Q: What are the sequences?

A: The target is an RNA methyltransferase from Bacteroidota, possibly just one domain: MAYNENTVQRIRGFLQHTGMDFYEKEMFRGICFMVDDKMCCAAHIDKASGANYLLCRIGDEAYAGALEKDYVIPMEFTGKSMKGYVYVIEDGFRSAKDLAYWLQLCVDFNPFAKRSKRK

The starting binder is a nanobody: QVQLQESGGGLVQAGGSLRLSCAASGNLSGVVMSGWYRQAPGKEREFVASILSGGDTVYADSVKGRFTISRDNAKNTVYLQMNSLKPEDTAVYYCAVKELVVIGGVPIRRYWGQGTQVTVSS

Predicted structure:
Amino acid sequence: MAYNENTVQRIRGFLQHTGMDFYEKEMFRGICFMVDDKMCCAAHIDKASGANYLLCRIGDEAYAGALEKDYVIPMEFTGKSMKGYVYVIEDGFRSAKDLAYWLQLCVDFNPFAKRSKRK
Amino acid sequence: QVQLQESGGGLVQAGGSLRLSCAASGNLSGVVMSGWYRQAPGKEREFVASILSGGDTVYADSVKGRFTISRDNAKNTVYLQMNSLKPEDTAVYYCAVKELVVIGGVPIRRYWGQGTQVTVSS
């Protein structure tokens, strides 16, 4: 299984509570939450470690500050870091307060996120 | 386990330059980030710069354009080139490494060096 079901439910609940229009899409070894047809966040289980990750698209402005936190690592895709994207491991979003912090950063950045060119 | 040894600190006049080195040893295969932090007396430790495993670099706004982080993989050494130093850069500089631990139950570990003093006189 490429994602944690409980994490998906927690993200879904947060987005529903904020009144956001979103849909879910299976991609990048997990469940992506799409807002305004742009990736907002995702739930992912890391294959090598088995760790339960929250993938957050927070943009370049928040990126440096996020990476300095204890439970945050850079997101790599094909061996390269994706600027503006971070993984948060489960200890970093275990509480409702911590999860809300990360999801709010994602929601706040989403209007500024660049749309994908895919169809 | 990762061991870190800093060097290159010292006293320098404002406008001068220093290069800090952080030699790493032990099992480095899980390292996802290496970086530099600093702490001035009476202040909290603050982020300075990091280099990601893929080679990308990240800088605090206060040092952008003046400091450059780099890595020599053959020597397992990370460098911080500090140019145009200001008295405000005076601090103990710490090397730090984040390791993603695949086995052993703690997914991320952080290792710190002992610190090296940088003093910038006006």

Q: Where is the site?

A: It centers on target residues Tyr63 to Ser81, spanning helix, strand and loop, with Ser49, Ala51 and Ile89 alongside. Numbering is sequential along each chain, not an antibody scheme. All structures and binding effects here are computed, not measured. Each mutant is compared with the reference, the best design so far. Changes are in the binder; the residues they touch are the target's.

Q: Gly54 in CDR2 grazes Glu76 and Gly79; Ile108 in CDR3 packs against Tyr71, Val72, Ile73 and Ile89. With G54I and I108W, which way would binding move?

A: Downward, the prediction says. No reliable pose emerges; either larger side chain may crowd the interface.

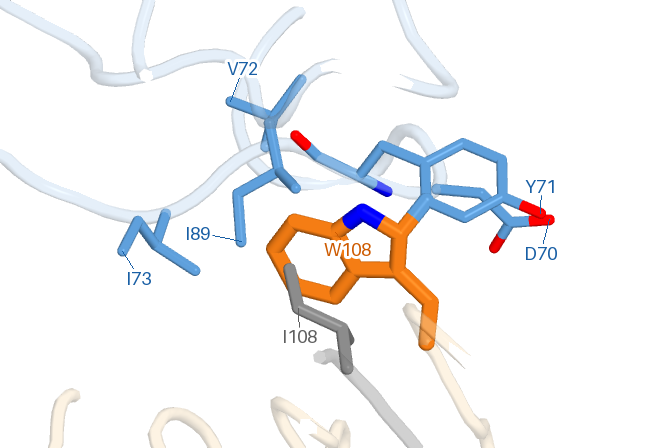
I108W near Tyr71, Ile73 and Ile89, with the old side chain gray, the new orange and target residues blue. The close-ups each come from a single predicted structure, whose polar contacts are dashed; the discussion ignores those that don't recur across predictions.

Q: Leu52 rests on Leu67 and Pro74; Arg110 hydrogen-bonds to Glu68's backbone and forms a salt bridge with Asp70. Do L52Y and R110M improve the fit?

A: No, predicted binding worsens, and placement is uncertain. Tyrosine may be too bulky, and methionine cannot replace arginine's polar bonds.

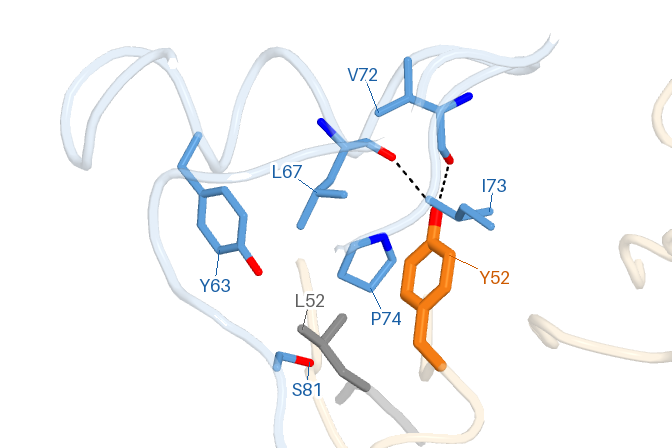
L52Y near Leu67 and Pro74.

Q: Ser53 hydrogen-bonds to Glu76; Val102 brushes Ala48 and Ser49. Are S53P and V102Y a gain or a loss?

A: A predicted loss, without a dependable pose. Proline might distort CDR2, or tyrosine might not fit.

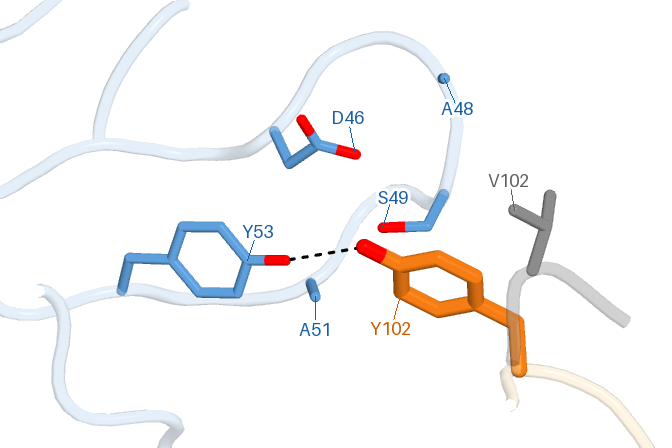
V102Y near Ala48 and Ser49.

Q: If those same residues instead take S53K and V102T, where does binding go?

A: Upward, as modelled, so this becomes the reference. Lys53 lies against Glu76 and Thr102 against Ser49. Binder Asp56 gains a hydrogen bond to Ser81, and binder Leu100 meets Ile73. Lysine may suit the acidic neighbor and threonine the polar loop, but their contributions cannot be separated.

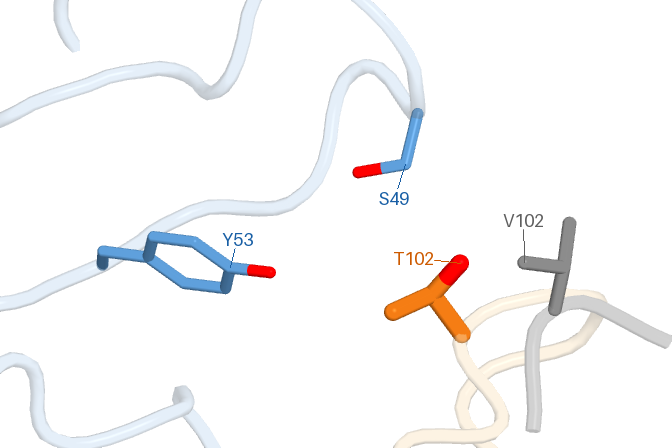
V102T near Ser49 and Tyr53, with the old binder overlaid on the new pose.

Q: Lys98 in CDR3 hydrogen-bonds to the backbone of Leu67, Lys69 and Val72, and Arg110 engages Glu68 and Asp70. Do K98Y and R110K improve complementarity?

A: No, computed binding falls sharply, with no trustworthy pose. Tyrosine probably cannot mimic lysine's ammonium group, which can bond to several carbonyls at once.

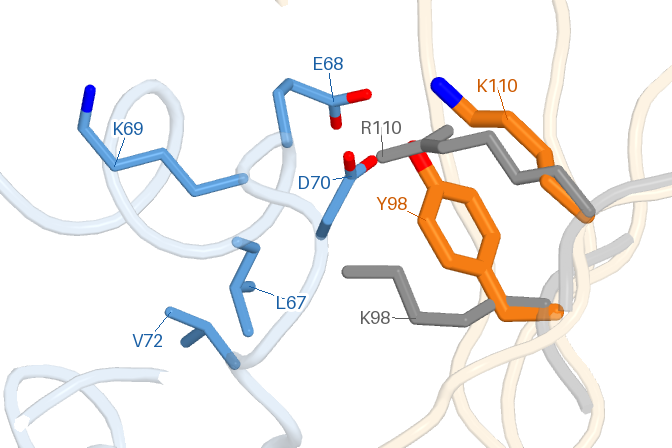
K98Y and R110K near Leu67 through Asp70 and Val72, overlaid on the earlier pose.

Q: Pro107 in CDR3 only grazes Ile89. Is P107V a gain or a loss?

A: A large predicted gain, and it is carried forward. Val107 still hardly touches Ile89, but its binder neighbor Val106 now packs against Ala51 and Ile89. The Leu100–Ile73 packing and Arg110–Asp70 salt bridge disappear. Removing proline's backbone constraint plausibly lets the loop settle better.

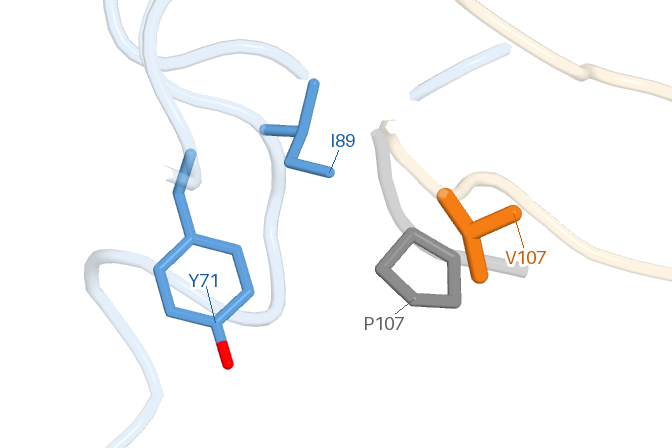
P107V near Tyr71 and Ile89.

Q: Lys98 holds its three backbone partners; Leu100 skims Tyr53, Ile73 and Ile89. Which way would K98W and L100I move binding?

A: Steeply downward in the prediction, with no credible pose. Losing lysine's bonds is the likelier cause, though L100I may contribute.

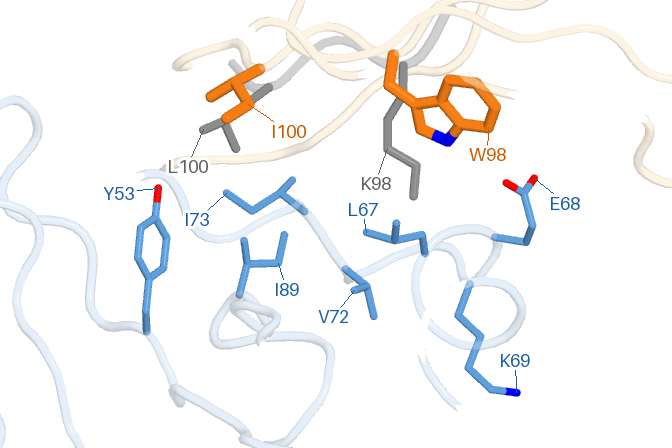
K98W and L100I near Leu67, Lys69, Val72 and Ile73, overlaid on the earlier pose.

Q: Leu52 sits on Leu67 and Pro74, and Gly54's backbone hydrogen-bonds to Glu76. Do L52I and G54E improve the fit?

A: No, modelled binding worsens. Ile52 keeps only Pro74, and Glu54 finds no stable partner, although binder Met33 gains contact with Pro74. Isoleucine's earlier branching may shorten its reach, and Glu76 may repel the added negative charge.

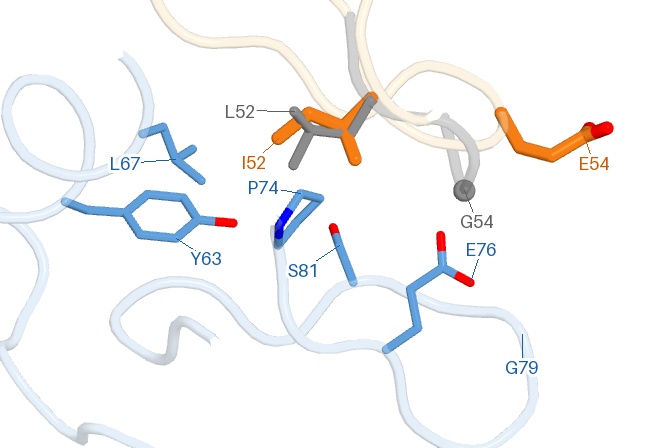
L52I and G54E near Leu67, Pro74 and Glu76.

Q: Val107 has only a glancing contact with Ile89. Is V107Y a gain or a loss?

A: A predicted wash, so valine stays. Tyr107 also just grazes Ile89, and the Arg110–Asp70 salt bridge returns without evident benefit. This fits the idea that shedding proline matters more than its replacement.

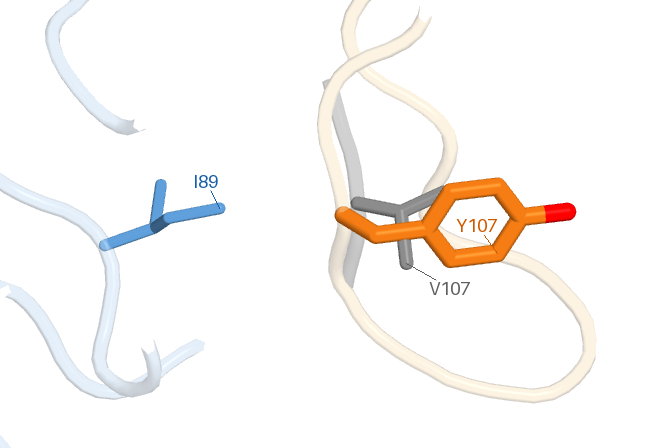
V107Y near Ile89.

Q: Ile108 lies along Asp70 through Ile73 and against Ile89. Where would I108V take binding?

A: Probably nowhere; the prediction stays flat and isoleucine remains. Val108 retains Tyr71 and Ile89, which may be the contacts that matter.

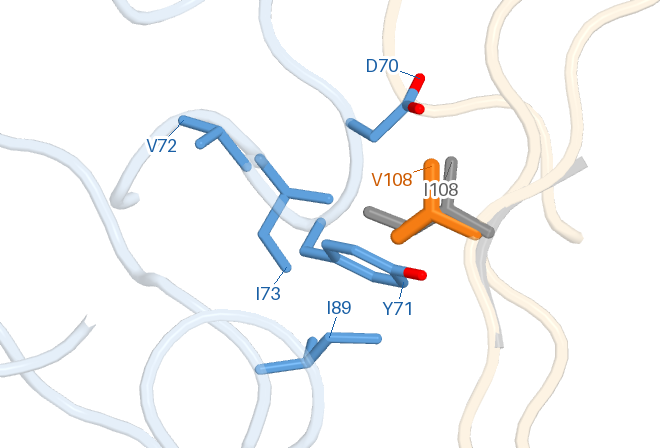
I108V near Tyr71, Ile73 and Ile89.

Q: In CDR2, Asp56 packs against Ser81 and Val58 against Ala64. Do D56G and V58I improve complementarity?

A: Yes, predicted binding improves, making this the reference. Gly56 barely reaches Ser81, while Ile58 covers Tyr63 and Ala64, and binder Leu52 adds Tyr63 and Ser81. Isoleucine may cover the hydrophobic helix face better while glycine makes room, but neither change appears alone.

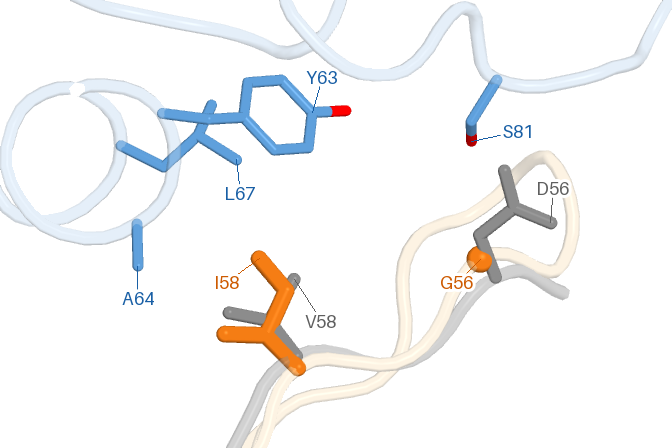
V58I and D56G near Tyr63, Ala64 and Ser81.

Q: Leu100 lightly touches Tyr53, Ile73 and Ile89; Ile108 packs against Tyr71 through Ile73 and Ile89. Are L100G and I108L a gain or a loss?

A: A large predicted loss. Gly100 only brushes Ile73, Leu108 keeps Tyr71 and Ile89, and binder Thr102 leaves Ser49. Valine at 108 keeps the same partners harmlessly, so those contacts alone don't explain it. Glycine may loosen CDR3, or leucine's shape may fit poorly.

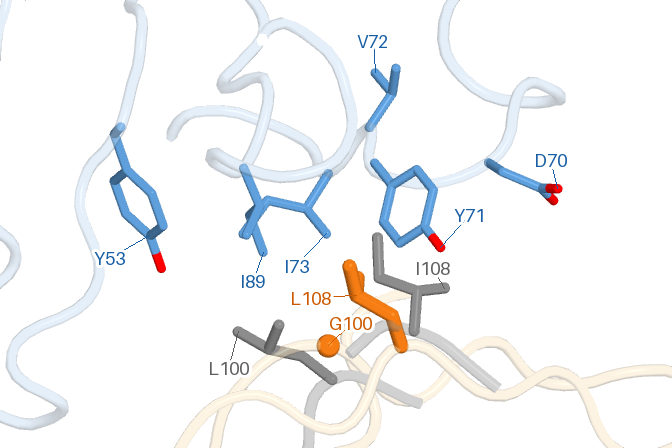
I108L and L100G near Tyr53, Tyr71, Ile73 and Ile89.

Q: Lys98 bonds to the backbone of Leu67, Lys69 and Val72; Val107 skims Ile89. Which way would K98Q and V107P move binding?

A: Far downward, as computed, and the pose becomes unreliable. Glutamine lacks lysine's charge, and the proline returns, so both are suspects.

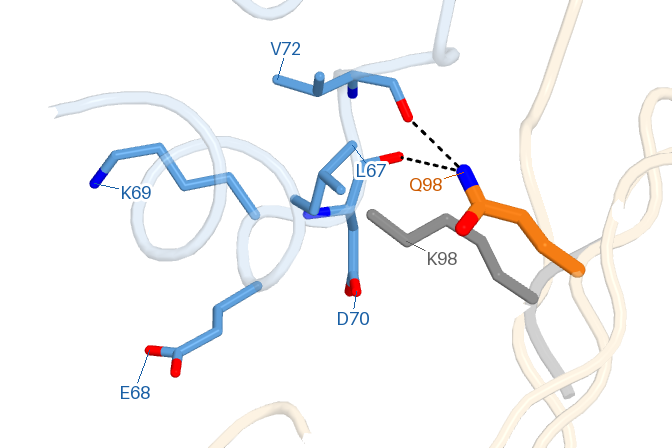
K98Q near Leu67, Lys69 and Val72.

Q: In the current reference, Ile108 contacts Tyr71 through Ile73 and Ile89. Does I108V improve the fit here?

A: No, predicted binding is about unchanged, and isoleucine stays. Valine again keeps Tyr71 and Ile89, apparently enough.

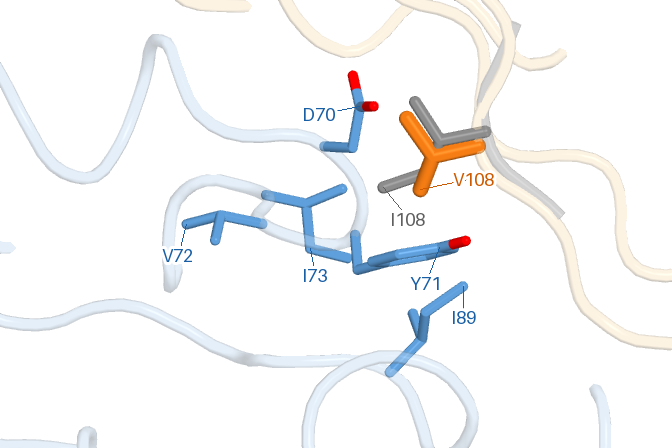
I108V near Tyr71, Val72, Ile73 and Ile89.

Q: Met33 in CDR1 rests on Leu67 and Pro74, and Thr102 on Ser49. Are M33E and T102R a gain or a loss?

A: A predicted loss. Glu33 keeps only Pro74, while Arg102 hydrogen-bonds to Ser49's backbone. CDR2 gains contacts with Glu76, but binder Val32 loses Pro74 and binder Tyr37 loses Glu68. A carboxylate probably suits this hydrophobic patch near Glu68 poorly.

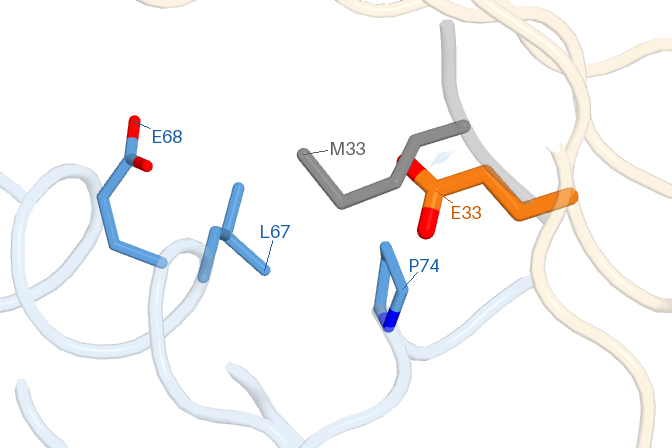
M33E near Leu67, Glu68 and Pro74.

Q: Met33 covers Leu67 and Pro74; Gly54's backbone hydrogen-bonds to Glu76 and Ser81. Where would M33Y and G54N take binding?

A: Sharply downward in the prediction. Tyr33 keeps Leu67 and hydrogen-bonds to Glu68. Asn54 keeps the Glu76 bond, bonds to Gly79's backbone and packs along that loop. However, binder Leu52 loses Tyr63 and Leu67, and binder Val32 loses Pro74. The added bulk may trade hydrophobic packing for less useful polar contacts.

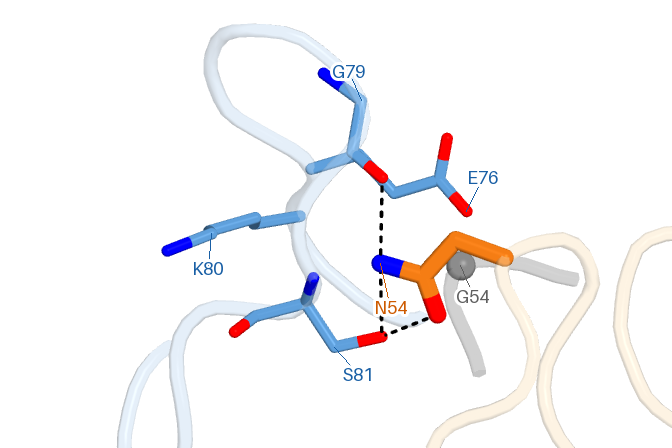
G54N near Glu76, Gly79, Lys80 and Ser81.

Q: Which design is best overall?

A: The one carrying S53K, D56G, V58I, T102V's reverse (V102T) and P107V, predicted to bind far better than the start: QVQLQESGGGLVQAGGSLRLSCAASGNLSGVVMSGWYRQAPGKEREFVASILKGGGTIYADSVKGRFTISRDNAKNTVYLQMNSLKPEDTAVYYCAVKELVTIGGVVIRRYWGQGTQVTVSS

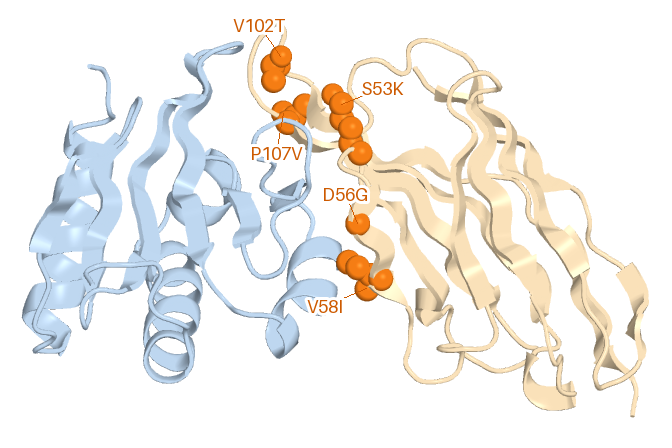
The final complex, target pale blue and binder pale orange, with changed side chains as orange spheres.

Q: What does this target want from a binder?

A: The predictions favor hydrophobic side chains of moderate size: binder Val32, Met33, Leu52 and Ile58 over the target's Tyr63, Ala64, Leu67, Ile73 and Pro74, and binder Val106 with isoleucine or valine at 108 against Ile89. They favor Lys98 and Arg110 bonding to the target's backbone, framework Tyr37 and Phe47 against Glu68, Lys53 beside Glu76, Thr102 beside Ser49, and glycine at 54 and 56.

They disfavor proline at 107. Mutants that replace Lys98, put glycine at 100, acids at 33 or 54, or aromatics at 33, 52, 102 or 108 also fare worse, though always alongside a second change, so individual blame remains uncertain.